The target was a helix-turn-helix domain-containing protein.

Target sequence: MSDKTEALVVSPLLDSREVAAYLKVSESTLSRWRSAGTGPPFLRLGGIARYRLDAMDRWLSELEHDHASEI

Starting nanobody sequence: EVQLVESGGGLVQAGGSLRLSCAASGFVENVLLDGWYRQAPGKQRVVVASIIIVGITTYANSVKGRFTISRDNAKNTVYLQMNSLKPEDTAVYYCARVYLLDGEIKKSWGQGTQVTVSS

Computed backbone of the complex, before any changes:
């Protein structure tokens, strides 16, 4: 495998519609998550939310961490 | 609401293999992550393997190369194939599913299945 930089360049960018479909939520839910600072990480490019696929997959993987029984 | 039932645990000699199954009921849409966890006597429950919605897998270092998580969507079942078992793999194994319900992230657990590896 070559360099870490080349791997990052390959990761697709998804728009809000694509992410909503990917997670099977409404765009309204996704927008509320952005405002609350929850949900997948995103970038603003020209005021438009864009999501890196690799960052979203990492966010999903981190859902394994919660030891839900702590309540 | 998702319910999970583990099966396939048992007693096996060191070096042997075992395949755990986690049958899910309730439903598949909005599943974000499935995971296998284990709890050895006197220890905290820890993640062993996970698989996210797109199929990317993650493994604890202690089981890499020996354990494989997989999913059969037609049967709504998640598997843990355990090879080259060691006595230190002895634990109760739990599956968990992280899913969406009404825009909120929820997690459900199975009841667990005992795996005992004898030397």

All structures and binding changes described here were predicted by computation rather than observed in experiments.

## Trial 1: L100V

The replacement L100V, in the binder's CDR3, was predicted to boost binding greatly, and this variant became the parent for subsequent trials. Leucine and valine both packed against the target's Val25 and Trp33. Since the partners were unchanged, the shorter, beta-branched side chain may simply have fitted this hydrophobic patch with less strain.

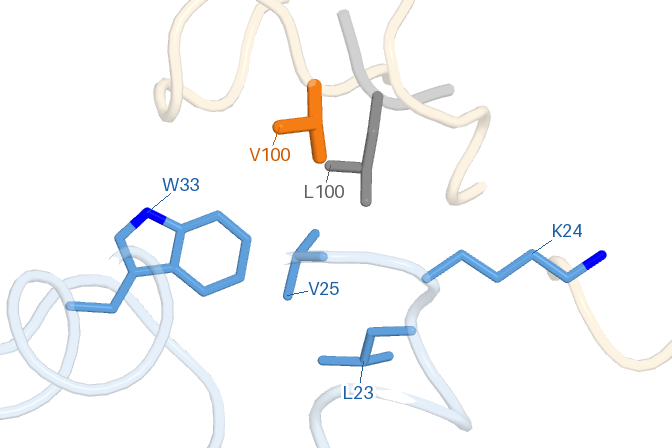
L100V, with the old side chain in gray, the new one in orange, and target residues Leu23, Lys24, Val25 and Trp33 in blue. In every panel, a dashed line is a polar contact in that particular model; the text follows the consensus of the predictions, so the two can differ.

## Trial 2: L33F

With L33F in CDR1, predicted affinity was far lower, and the parent was kept. Leu33 had rested against the target's helical Ser61, Leu63 and Glu64, whereas the variant could not be placed reliably on the target. The rigid ring was probably too large for that space.

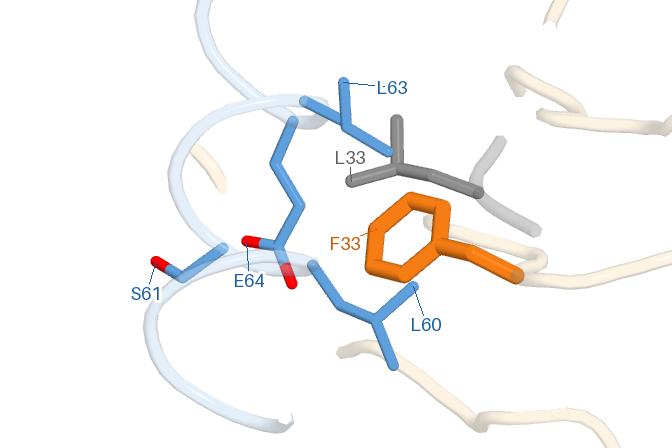
L33F beside target Leu60, Ser61, Leu63 and Glu64.

## Trial 3: T58W

The CDR2 replacement T58W ranked far lower than the parent and was discarded. Thr58 had only grazed target Ser61 and Glu64. Tryptophan left the binding geometry uncertain, perhaps because its bulky indole could not fit beside the target helix.

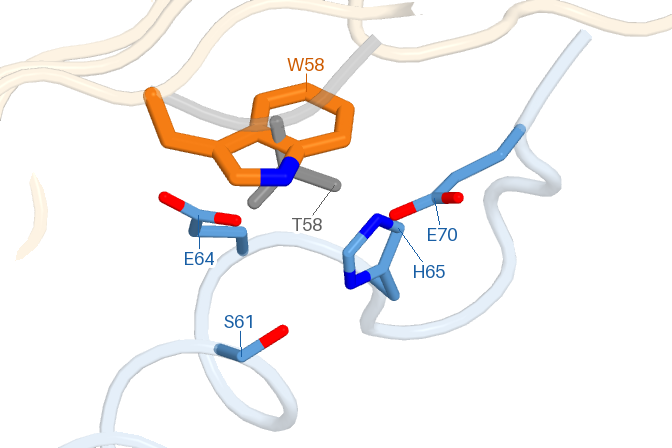
T58W with target Ser61, Glu64, His65 and Glu70.

## Trial 4: V54F

V54F, in CDR2, was predicted to diminish binding and was not kept. Phenylalanine preserved valine's packing against target Tyr22 and also reached Leu60. However, binder Leu33 and Ile52 lost contact with target Ser61, as did binder Ile56 with target Asp57. Making room for the ring apparently cost more than its added contact returned.

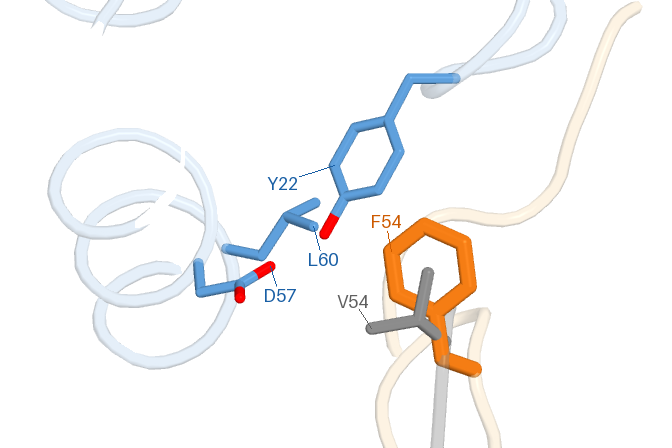
V54F near target Tyr22, Asp57 and Leu60.

## Trial 5: S50N

Predicted affinity was much lower with S50N in CDR2, so serine stayed. Ser50 had both hydrogen-bonded to and packed against target Glu64; asparagine kept only the bond. Binder Lys107 gained a hydrogen bond to the Glu64 backbone, while binder Ile56 left target Asp57. The larger amide may have shifted the binder along the helix.

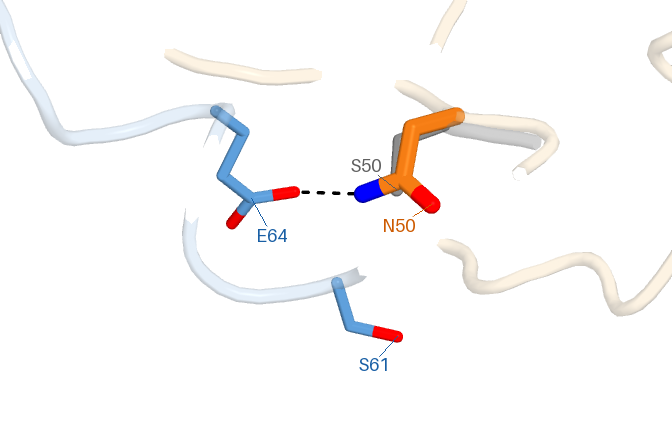
S50N alongside target Ser61 and Glu64.

## Trial 6: V54S

V54S, in CDR2, ranked higher and joined L100V in the parent. Serine still packed against target Tyr22, as valine had, but added a hydrogen bond to it. A tyrosine offers polar as well as nonpolar contacts, which may explain why a small hydroxyl-bearing residue served better than either valine or phenylalanine.

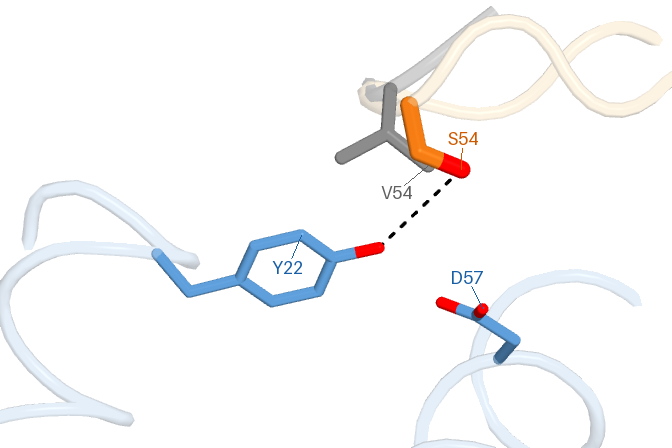
V54S with target Tyr22 and Asp57.

## Trial 7: N30D

The CDR1 replacement N30D was predicted to diminish binding sharply and was dropped. Asn30 had hydrogen-bonded to the backbone of target Leu23 and packed against Lys24; aspartate instead lay against target Val25. Among other shifts, binder Leu32 traded target Leu60 and Leu63 for Trp33.

Aspartate resembles asparagine in shape, but its charged side chain cannot donate a hydrogen bond. Losing that anchor probably unsettled CDR1.

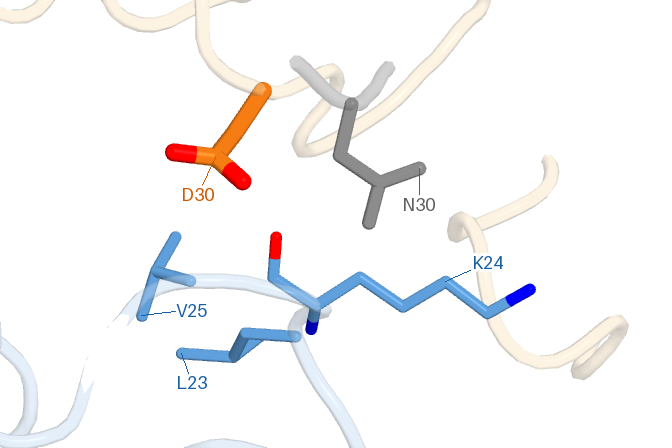
N30D beside target Leu23, Lys24 and Val25.

## Trial 8: S50G

S50G, in CDR2, gave a lower predicted affinity, leaving the parent unchanged. Glycine lost serine's hydrogen bond and most of its contact with target Glu64. Binder Thr58 picked up a bond to that glutamate, but binder Leu33 lost its packing against target Ser61 and Leu63. Removing the side chain may have deprived neighbouring residues of support.

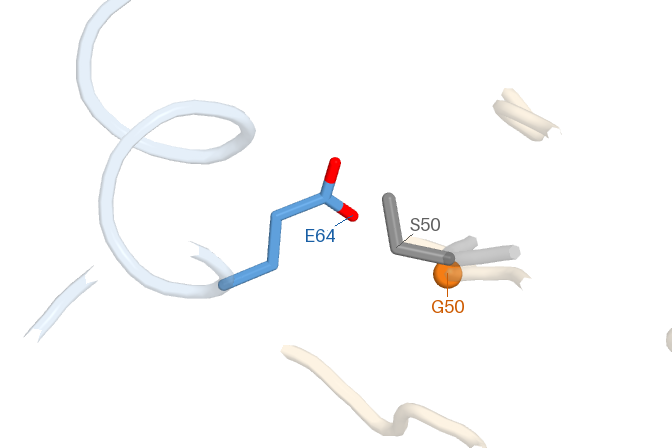
S50G and target Glu64.

## Trial 9: N30S

In CDR1, N30S was predicted to boost binding, and it was carried forward with L100V and V54S. Serine retained asparagine's hydrogen bond to the target's Leu23 backbone and its packing against Lys24. Elsewhere, binder Arg45 gained a salt bridge with target Asp66, binder Ile53 reached target Leu60, and binder Lys107 bonded to the backbone of target His65. A shorter anchor plausibly let the whole binder settle more snugly.

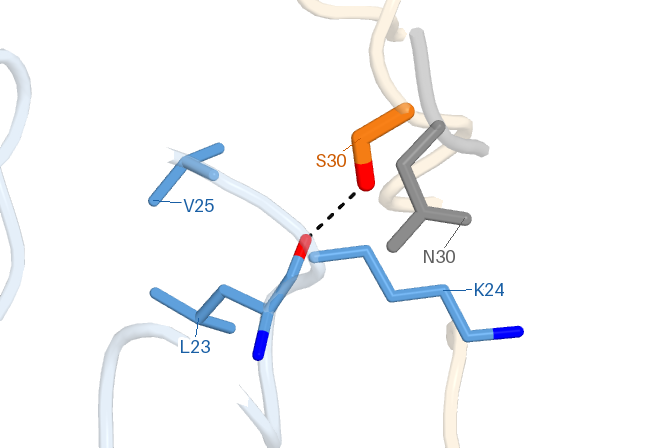
N30S near target Leu23, Lys24 and Val25.

## Trial 10: S50A

With S50A in CDR2, predicted affinity was essentially unchanged, and the parent kept serine. Alanine gave up the hydrogen bond to target Glu64, while binder Thr58 formed one. Since glycine had also recruited Thr58 and asparagine had kept its own bond, a small side chain seemed to matter more at position 50 than hydrogen bonding.

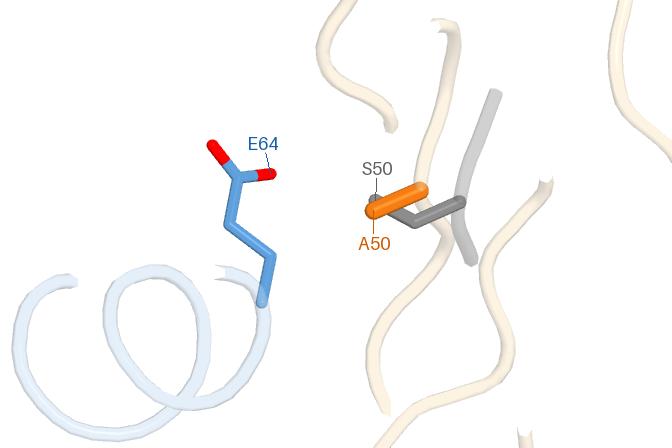
S50A next to target Glu64.

## Trial 11: L101A

L101A, in CDR3, ranked about level with the parent and was not adopted. Neither residue made lasting contact with the target, so the leucine appeared dispensable. Binder Lys107 lost its bond to the target's His65 backbone at no evident cost.

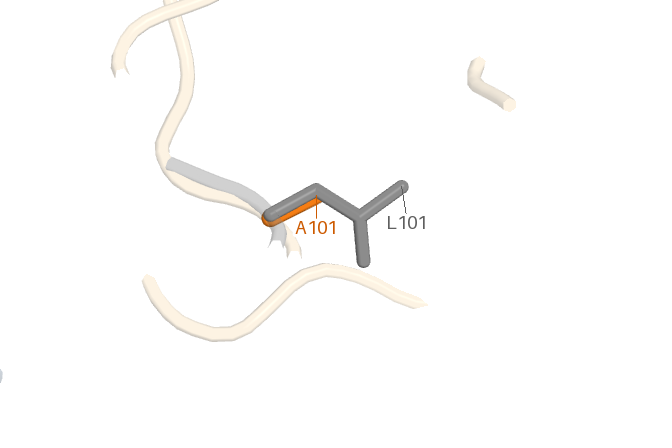
L101A, with no target residue near enough to be drawn.

## Trial 12: E29W

The CDR1 replacement E29W made little difference to predicted affinity and was set aside. Glutamate had only brushed target Lys24, and tryptophan made similarly faint contact with Lys24 and Thr29, while binder Ile53 lost target Leu60. Position 29 probably lay at the rim, where there was room for bulk but little to gain.

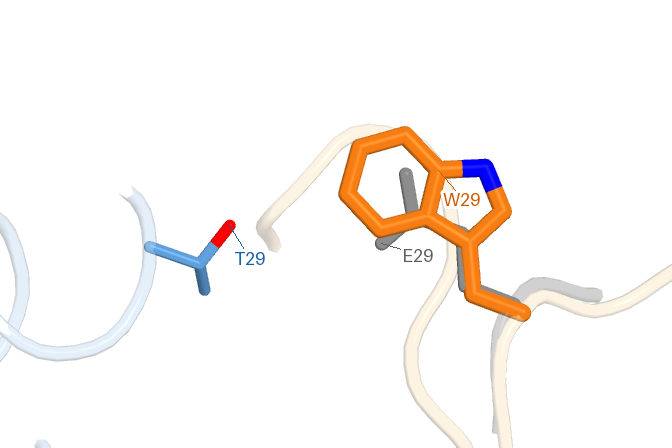
E29W with target Thr29.

## Trial 13: S30R

S30R, in CDR1, ranked lower, so serine was retained. Arginine bonded to the backbone of target Tyr22 instead of Leu23, and packing against Leu23 and Lys24 brought its positive charge close to the lysine's. Binder Ser54 lost its bond to Tyr22, and binder Ile53 shifted from Leu23 and Lys24 to Tyr22. Repulsion and bulk probably outweighed new polar contacts from binder Gly103 and Glu104 to target Arg32.

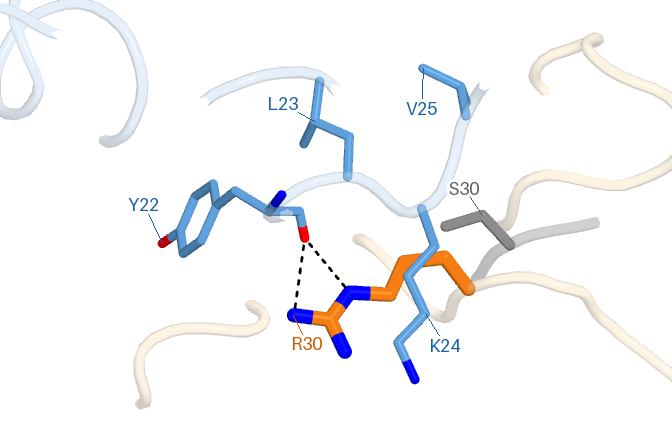
S30R beside target Tyr22, Leu23, Lys24 and Val25.

## Trial 14: T58L

Predicted affinity held roughly steady with T58L in CDR2, and the parent stood. Leucine packed against target Ser61, which threonine had scarcely reached, while binder Trp109 lost contact with target Asp66. The site seemed to tolerate moderate growth, though not a tryptophan.

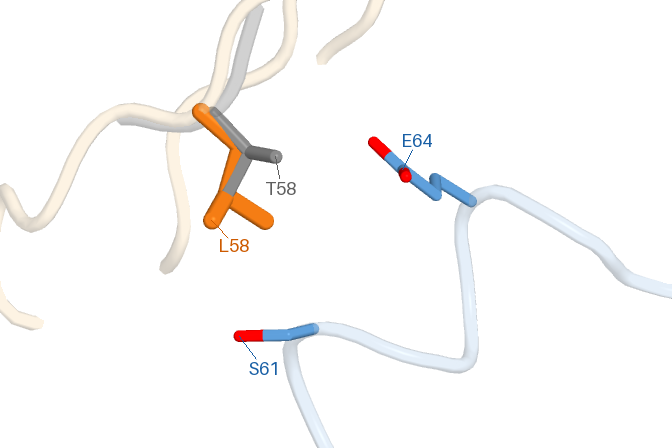
T58L near target Ser61 and Glu64.

## Trial 15: I56S

I56S, in CDR2, was predicted to leave binding much as it was and was not carried forward. Isoleucine had leaned against target Asp57, whereas serine found no consistent partner. That contact between a hydrocarbon and a charged residue presumably contributed little.

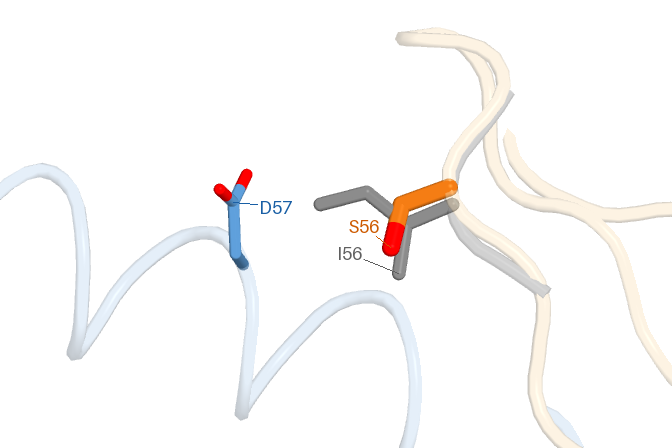
I56S and target Asp57.

## Trial 16: V98F

The CDR3 variant V98F ranked alongside the parent and did not displace it. Phenylalanine kept valine's contact with target Leu63 and extended to Asp66, whose salt bridge passed from binder Arg45 to Lys107. Binder Ile53 lost target Leu60, and Lys107 lost its bond to the target's His65 backbone. Gains and losses apparently cancelled.

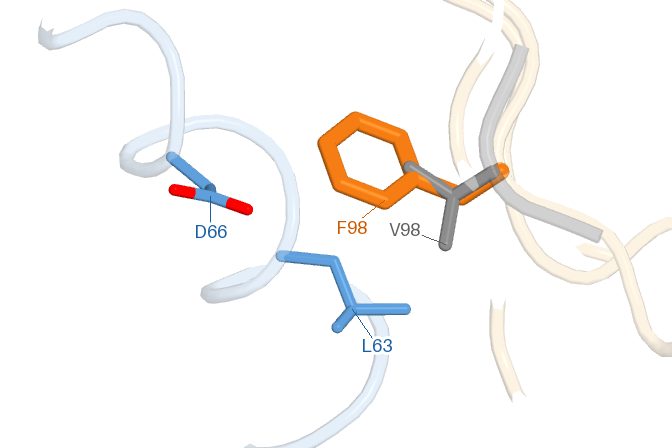
V98F with target Leu63 and Asp66.

## Trial 17: S30T

S30T, in CDR1, left predicted affinity about the same, and serine remained. Threonine reproduced both the hydrogen bond to the target's Leu23 backbone and the packing against Lys24, suggesting that either small hydroxyl-bearing residue suited this loop.

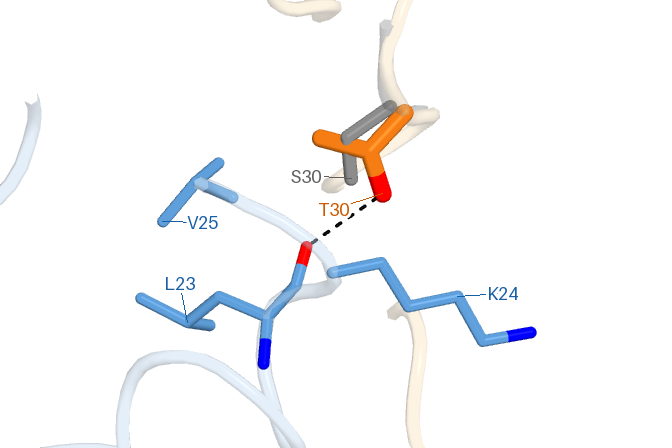
S30T alongside target Leu23, Lys24 and Val25.

## The resulting design

The best design combined N30S, V54S and L100V. It ranked far higher than the starting nanobody, and its interface was modelled with confidence.

Final sequence: EVQLVESGGGLVQAGGSLRLSCAASGFVESVLLDGWYRQAPGKQRVVVASIIISGITTYANSVKGRFTISRDNAKNTVYLQMNSLKPEDTAVYYCARVYVLDGEIKKSWGQGTQVTVSS

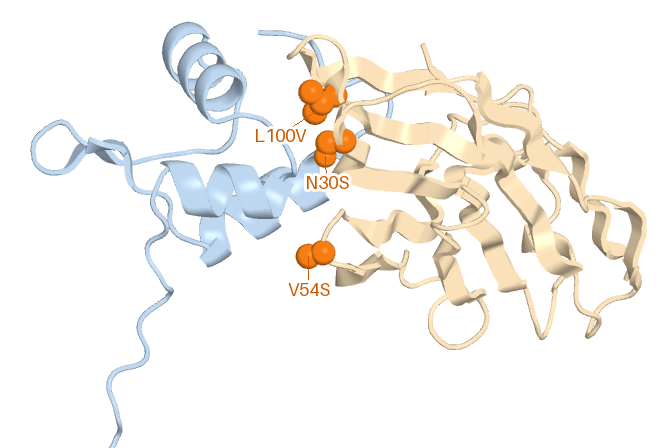
The whole final complex, with the target in pale blue, the binder in pale orange and the side chains changed by N30S, V54S and L100V as orange spheres.

The predictions favored compact side chains at three binder positions: valine at 100 against target Val25 and Trp33, serine at 54 bonding to target Tyr22, and serine or threonine at 30 bonding to the target's Leu23 backbone. Position 50, facing target Glu64, did best with serine or alanine.

Around these, binder Leu32, Leu33, Ile52, Ile53, Val98 and Ile105 covered the target helix bearing Trp59, Leu60 and Leu63, while binder Tyr37, Arg45 and Lys107 made polar contacts along target Glu64 to Asp66. Of this group, only positions 33 and 98 were varied, so the others' preferences remained untested.

The predictions disfavored aromatic bulk at binder positions 33, 54 and 58, aspartate or arginine at 30, and glycine or asparagine at 50. The replacements tried at 29, 56, 98 and 101 changed little. Overall, they favored close fit and short, uncharged hydrogen-bonding groups over larger side chains.